# Substitutions in a minibinder against peptide-methionine (R)-S-oxide reductase

The target was a peptide-methionine (R)-S-oxide reductase from a bilaterian animal, a type of enzyme that repairs oxidized methionine. Its site combined helices near the N-terminus with loops and strands bearing aromatic and charged side chains.

Target sequence: MKSVNLARKILSNKKLSLIQLPLIIGMGSYISANYSSSFKDTKIFSEAEKPKYKKQLNKEQLKQTLSPIQYEVTQEKGTERPWTGIHLDVKNPGTFKCVVCDQDIFSSKTKFESGSGWPSFYDVVNSDRVNLIEDRSYGMRRIEVACSNCGSHLGHVFDDGPKPTGLRYCINSASLDFKPDVNKN

Starting binder, three helices in 67 residues: MSKEDLEYLEKLLEKLKKSKPPKGKRAEELKKFKKKLIKVIDEAIEKGELDSKQVEKFYYLFAMIPV

Co-folded model of the target and the binder:
Amino acid sequence: MKSVNLARKILSNKKLSLIQLPLIIGMGSYISANYSSSFKDTKIFSEAEKPKYKKQLNKEQLKQTLSPIQYEVTQEKGTERPWTGIHLDVKNPGTFKCVVCDQDIFSSKTKFESGSGWPSFYDVVNSDRVNLIEDRSYGMRRIEVACSNCGSHLGHVFDDGPKPTGLRYCINSASLDFKPDVNKN
Amino acid sequence: MSKEDLEYLEKLLEKLKKSKPPKGKRAEELKKFKKKLIKVIDEAIEKGELDSKQVEKFYYLFAMIPV
Repeated sequence: MKSVNLARKILSNKKLSLIQLPLIIGMGSYISANYSSSFKDTKIFSEAEKPKYKKQLNKEQLKQTLSPIQYEVTQEKGTERPWTGIHLDVKNPGTFKCVVCDQDIFSSKTKFESGSGWPSFYDVVNSDRVNLIEDRSYGMRRIEVACSNCGSHLGHVFDDGPKPTGLRYCINSASLDFKPDVNKN
Repeated sequence: MSKEDLEYLEKLLEKLKKSKPPKGKRAEELKKFKKKLIKVIDEAIEKGELDSKQVEKFYYLFAMIPV
């Protein structure tokens, strides 16, 4: 059966142009080599390993201080809906911090437009700010990014990012607070 | 949305995930397609047509499309 007809049926309720589908289908295949080797020199915890965290969390207090989406993301490993995060379009210079414990995680200097619908960074401010944890949930293989200080879930990292690192930290906006640099204006 | 529609969509997104990043007008068209597609997925979620595993997989594939 023809994939164009099925895609047309799914997408017609959203007023999508049929011309867009042929252009997308005609892009061809491109396979990245050595996906897992991009993390060769980095400690990746297994799901069975329990990293020790410097800050102990009181979940009852967090339910009172975090918004529902912030709690769902950081404490329950939820994923916010794409294109909804308040930090997605932040372009001001500054630092993105863990929303739970205030640890610096990402610099605005490493933020880039990925088109993914989530904030994307090609590097952390320091490798010791995150723990990388194997995530096999939902029948997938992903690398979870968690705050190294408090263990809060931030998002995932992929090896399809831009130079210089080749990495893409795909991060929930709800896991971050933004602190602008000292204002020059 | 039928089971066949969901399987087709997953396969389409897997193919797009592996595709070479487009340039120029093709990149803009792919961005528009992604934005329209998320609205379709949002409606399917609201209708209860997707379970949490399917939603998380679509979000993952969405994050991997190269634009």

All structures and outcomes here were computed, and none was verified by measurement. Each mutant was made from the running best, initially the starting binder, and compared with it. Substitutions always refer to the binder.

## Arg32 and Phe56

With arginine in place of Lys32 and phenylalanine in place of Glu56, my guess from the model was weaker binding. No reliable pose emerged. Lys32 had made no steady contact, whereas Glu56 had hydrogen-bonded to target Thr79 and formed a salt bridge with target Arg142. Phenylalanine can do neither, making it the likelier culprit.

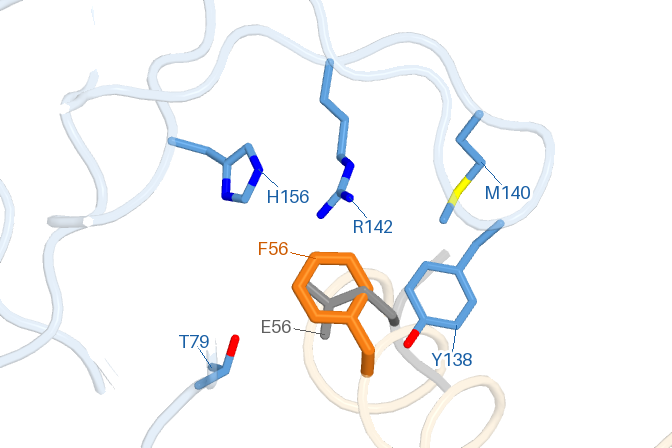
Phenylalanine in place of Glu56 near target Thr79, Tyr138 and Arg142, with the old side chain gray, the new orange and target residues blue. The close-ups each come from a single predicted structure, whose polar contacts are dashed; the text follows the consensus of the predictions, so the two can differ.

## Glu5 and Gly59

For glutamate in place of Asp5 and glycine in place of Tyr59, predicted affinity was compromised. The binder's placement became uncertain. Asp5 had touched only target Leu6, but Tyr59 had lain against target Thr79, Arg81, Pro82 and Trp118, a broad surface that glycine cannot cover.

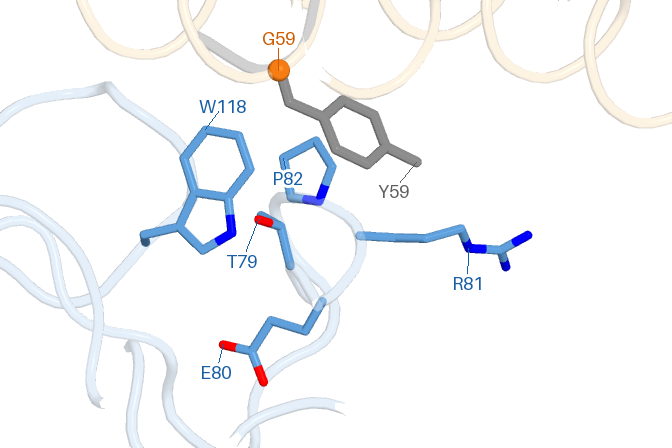
Glycine in place of Tyr59, overlaid on the earlier pose, with target Thr79, Pro82 and Trp118.

## Met62 and Leu64

Methionine in place of Phe62 and leucine in place of Met64 decreased binding, according to the model, which could not settle on a pose. Phe62 had rested on target Pro82 and Trp118, and Met64 on target Phe158. Both replacements were hydrophobic, so shape may have mattered.

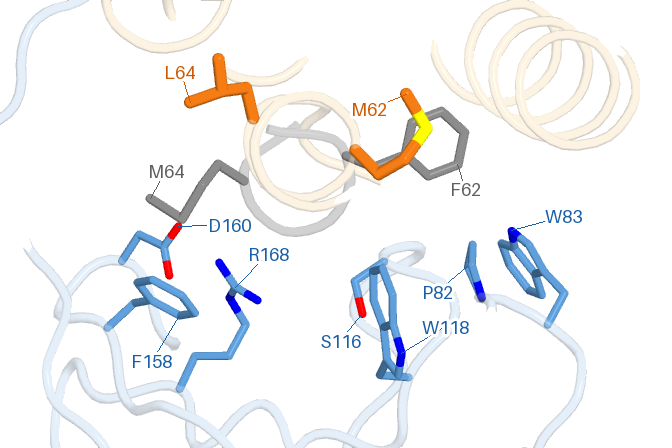
Methionine in place of Phe62 and leucine in place of Met64, overlaid on the earlier pose, with target Pro82, Trp118 and Phe158.

## Leu36 and Lys52

The mutant with leucine in place of Lys36 and lysine in place of Ser52 was predicted to bind better, and became the running best. Lys36 had lacked a steady partner, while leucine in this second-helix position nestled against target Ile10, plausibly burying hydrophobic surface. Ser52 had grazed target Tyr138, and Lys52 held no lasting contact. The pose also shifted, taking binder Phe62 off target Pro82, so the gain could not be assigned to one substitution.

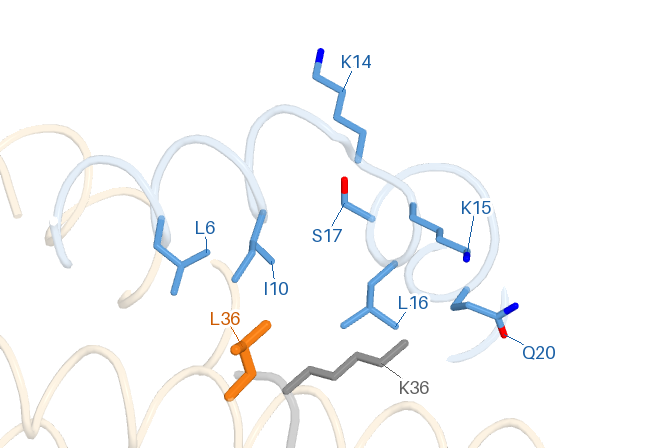
Leucine in place of Lys36, with target Leu6, Ile10 and Leu16.

## Gln60 and His63

Given glutamine in place of Tyr60 and histidine in place of Ala63, the binder's hold was expected to loosen. Its position was poorly defined. Tyr60 had covered target Met140, Arg142 and Phe158. Ala63 had sat against target Trp118, its backbone hydrogen-bonded to target Arg168, where histidine may have been too bulky.

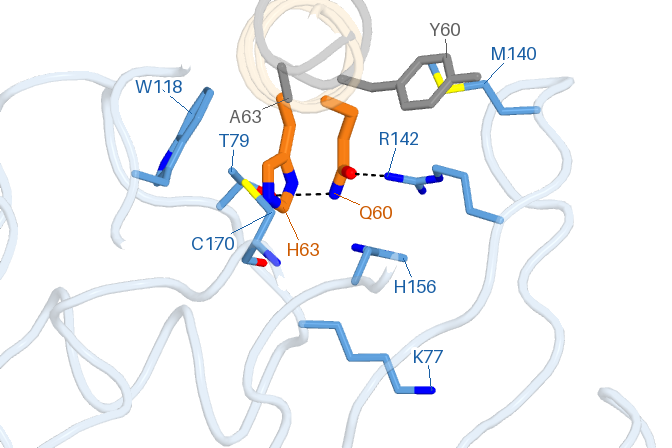
Glutamine in place of Tyr60 and histidine in place of Ala63, with target Trp118, Met140 and Arg142.

## Arg56

With arginine alone in place of Glu56, my reading of the prediction was much weaker binding. No dependable pose remained. The substitution put a long, positive side chain where glutamate had paired with target Arg142 and hydrogen-bonded to target Thr79, probably trading attraction for repulsion.

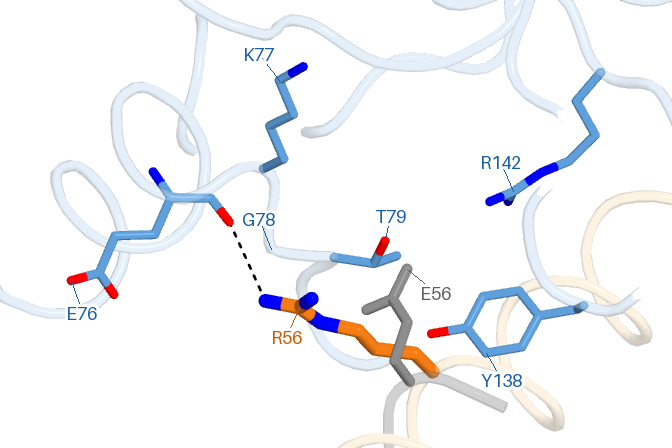
Arginine in place of Glu56, with target Thr79, Tyr138 and Arg142.

## Lys36 and Glu42

For lysine in place of Leu36 and glutamate in place of Asp42, computed affinity fell. The model placed this mutant only doubtfully. It gave up the leucine that had met target Ile10 and lengthened the acid that had formed a salt bridge with target Arg81. Either could have been responsible.

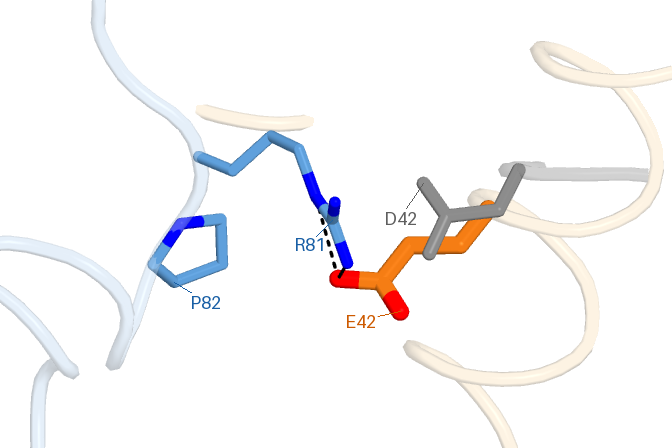
Glutamate in place of Asp42, with target Arg81 and Pro82.

## Ala42 and Lys59

Alanine in place of Asp42 and lysine in place of Tyr59 greatly decreased modelled binding, leaving no trustworthy pose. Target Arg81 had been a partner of both original residues. Removing the acid and swapping the ring for a positive charge plausibly made that neighborhood unfavorable twice over.

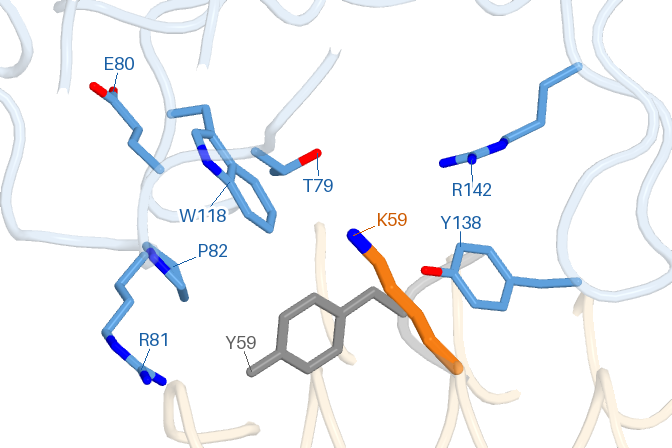
Lysine in place of Tyr59, with target Arg81, Pro82 and Trp118.

## Gln34

The mutant with glutamine in place of Lys34 bound better in the prediction, and was carried forward. Lysine had hydrogen-bonded to the backbone of target Gly115, whereas glutamine only brushed target Trp83, Gly115 and Ser116. These contacts did not explain the gain, although a neutral side chain may be cheaper to shield from water.

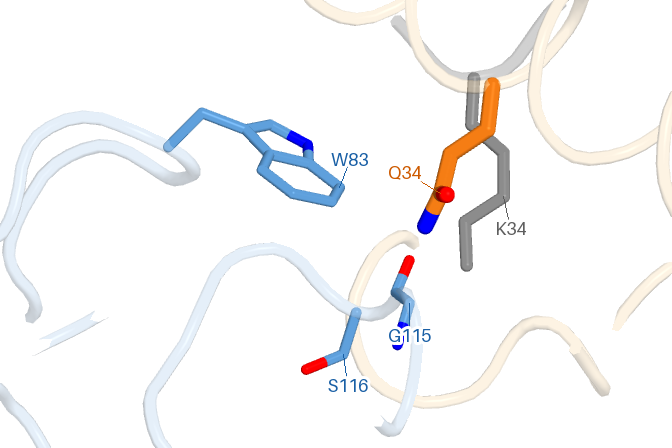
Glutamine in place of Lys34, with the old binder overlaid on the new pose, near target Trp83, Gly115 and Ser116.

## Phe29 and Lys59

With phenylalanine in place of Glu29 and lysine in place of Tyr59, the predicted hold loosened sharply. The pose was unresolved. Glu29 had only skimmed target Gln20 and Ile24, so suspicion fell again on losing the tyrosine's broad packing, though neither substitution was tested alone.

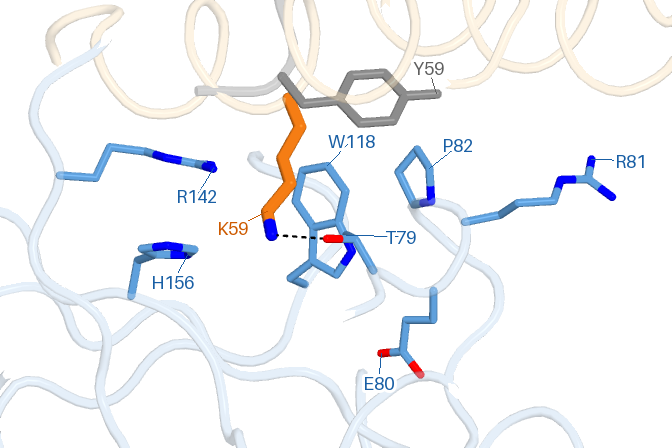
Lysine in place of Tyr59, with target Thr79, Arg81 and Trp118.

## Glu15

With glutamate in place of Lys15, my guess from the model was essentially unchanged binding, and the running best stayed. Lysine had lacked a steady contact and glutamate scarcely reached target Pro22, suggesting that charge mattered little at this first-helix position.

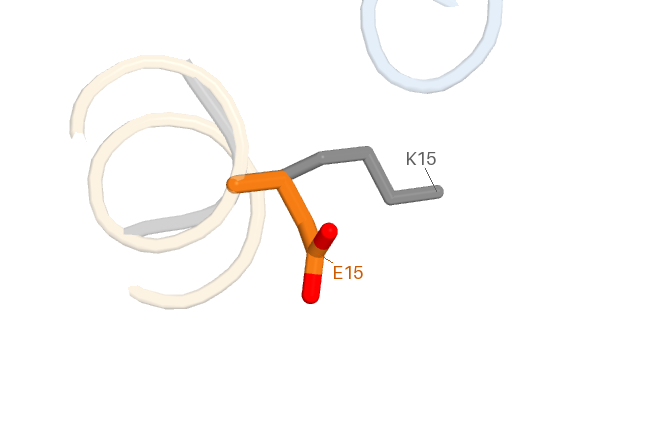
Glutamate in place of Lys15, with the old binder overlaid on the new pose and no target residue near enough to draw.

## Tyr22 and Pro62

For tyrosine in place of Pro22 and proline in place of Phe62, predicted affinity was severely compromised. No convincing arrangement was found. Pro22, in a binder loop, had touched target Met27, and Phe62 had leaned on target Trp118. Proline at 62 removed an aromatic ring and may also have distorted the third helix.

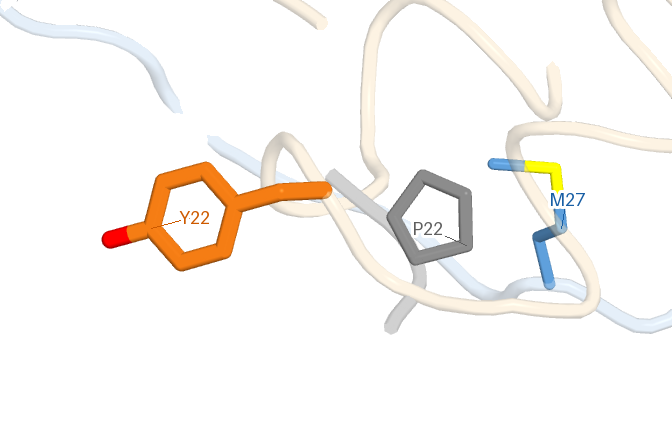
Tyrosine in place of Pro22, overlaid on the earlier pose, with target Met27.

## Leu38 and Glu64

Leucine in place of Ile38 and glutamate in place of Met64 increased binding, according to the model, and both were kept. Leu38 retained isoleucine's contact with target Pro82 and added target Arg81. Glu64 still lay against target Phe158 but also formed a salt bridge with target Arg142, suiting a spot both aromatic and positive. Elsewhere, binder Lys52 paired with target Glu72, while binder Tyr60 left target Phe158.

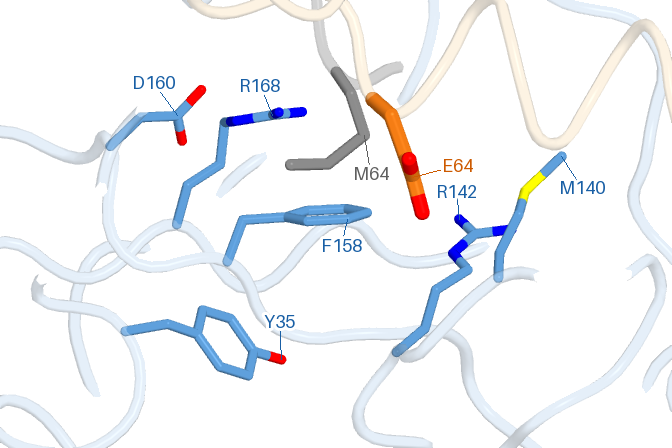
Glutamate in place of Met64, with target Arg142, Phe158 and Arg168.

## Leu56 and Ala59

The mutant with leucine in place of Glu56 and alanine in place of Tyr59 was predicted to bind far worse. It lacked a credible pose. Leucine could not reproduce glutamate's hydrogen bonds to target Thr79, and alanine was presumably too small to span target Thr79 through Pro82 and Trp118.

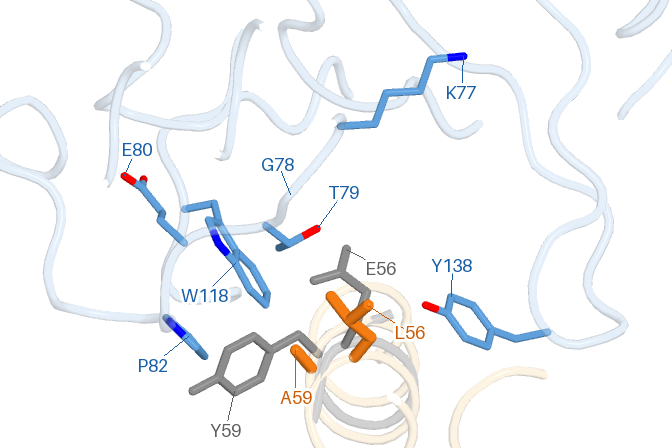
Leucine in place of Glu56 and alanine in place of Tyr59, overlaid on the earlier pose, with target Thr79, Pro82 and Trp118.

## Ile15 and Ile38

Given isoleucine in place of both Lys15 and Leu38, the binder's hold was expected to stay about the same, and neither was kept. Position 15 lost a contact it had acquired with target Leu21. Position 38 kept target Pro82 but not Arg81, and binder Lys52 lost its salt bridge. Those contacts appeared dispensable, hinting that Glu64 had driven the preceding gain.

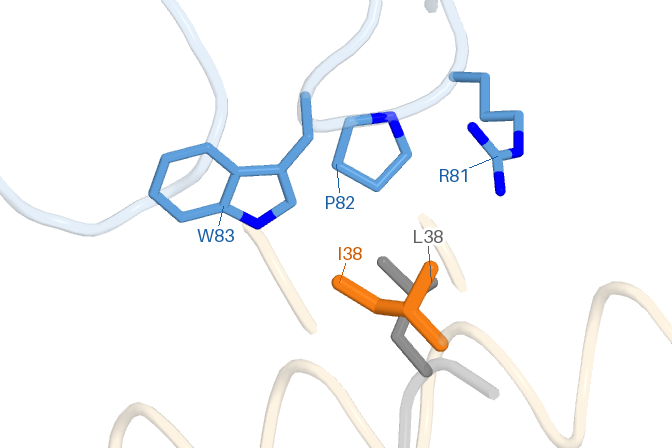
Isoleucine in place of Leu38, with target Arg81, Pro82 and Trp83.

## Gln56 and Gly60

With glutamine in place of Glu56 and glycine in place of Tyr60, my reading of the prediction was stronger binding, and this became the running best. Glu56 was by then no longer paired with target Arg142. Glutamine preserved its hydrogen bond to the backbone of target Thr79 and its packing on target Thr79 and Tyr138, and added target Gly78.

Gly60 barely reached target Met140 and Arg142, surrendering tyrosine's extensive packing and a hydrogen bond to target Asp135. Binder Glu64 also lost its salt bridge, while binder Tyr8 and Arg26 gained contacts with target Leu16 and Gly26, respectively. Less bulk may have let the binder settle differently, but neither substitution was isolated.

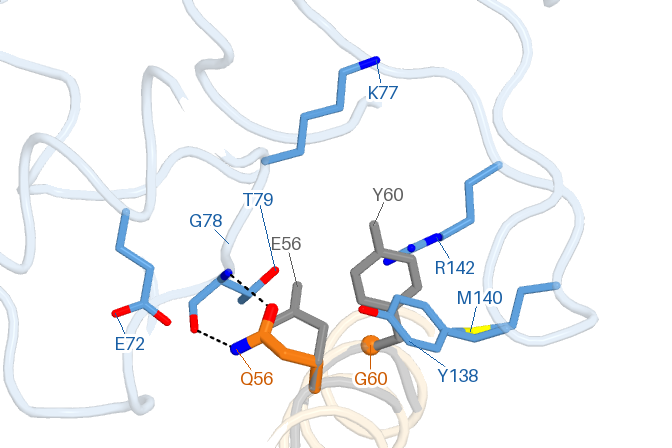
Glutamine in place of Glu56 and glycine in place of Tyr60, with target Thr79, Tyr138 and Arg142.

## Glu57

For glutamate in place of Lys57, computed affinity dropped steeply. Glutamate kept lysine's packing on target Tyr138 and even added a hydrogen bond to it. However, the pose shifted: binder Lys31 and Gln34 gained contacts with target Trp83, while binder Tyr8, Leu12 and Arg26 lost theirs with target Leu16, Leu21 and Gly26. Those distant losses may have outweighed the new bonds.

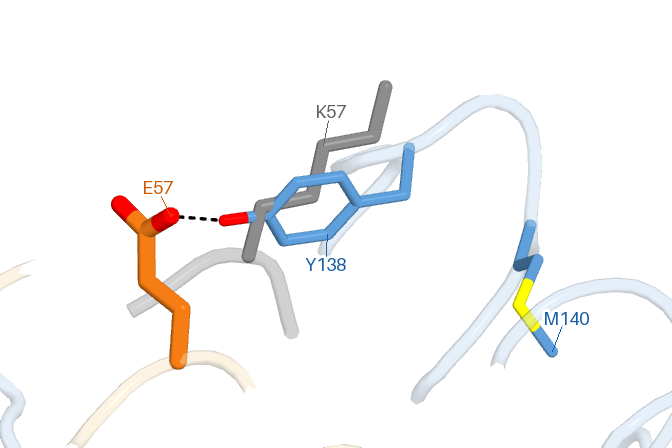
Glutamate in place of Lys57, with target Tyr138 and Met140.

## Gln43

Glutamine in place of Glu43 left modelled binding about the same, and was not adopted. A salt bridge with target Arg8 became a hydrogen bond, and binder Lys20 gained contacts with target Gly28. A neutral polar partner seemed sufficient for that arginine.

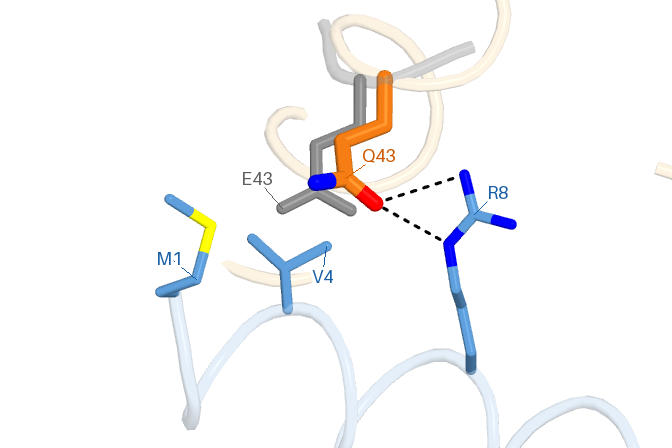
Glutamine in place of Glu43, with target Val4 and Arg8.

## What the predictions favor

The overall best was the mutant that introduced Gln56 and Gly60, which also carried Gln34, Leu36, Leu38, Lys52 and Glu64. It had a confidently modelled interface and was predicted to bind far better than the start.

Final sequence: MSKEDLEYLEKLLEKLKKSKPPKGKRAEELKKFQKLLLKVIDEAIEKGELDKKQVQKFYGLFAEIPV

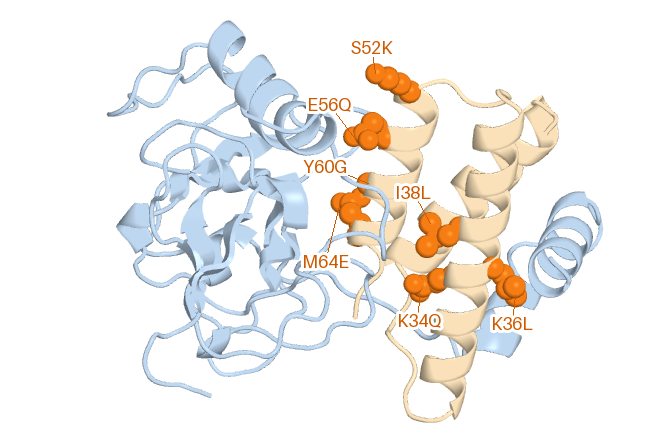
The final complex, with the target pale blue, the binder pale orange and side chains differing from the start as orange spheres.

On the binder's third helix, the predictions favored Tyr59 across target Thr79 to Pro82, and Phe62 and a small Ala63 against target Trp118, though these were only ever changed alongside another residue. They also favored a hydrogen-bonding glutamine or glutamate at 56 for target Thr79, and Glu64 beside target Arg142 and Phe158. Position 60 needed no ring when paired with Gln56.

On the second helix, they favored glutamine over lysine at 34, leucine at 36 facing the target's N-terminal helix, and leucine or isoleucine at 38 against target Pro82. Asp42 and a polar residue at 43 supplied partners for target Arg81 and Arg8.

The clearest substitutions to avoid were arginine at 56 and glutamate at 57, each sharply lowering predicted binding by itself. Mutants with a hydrophobic residue at 56, or without the aromatic ring at 59 or 62, also consistently fared worse in the model.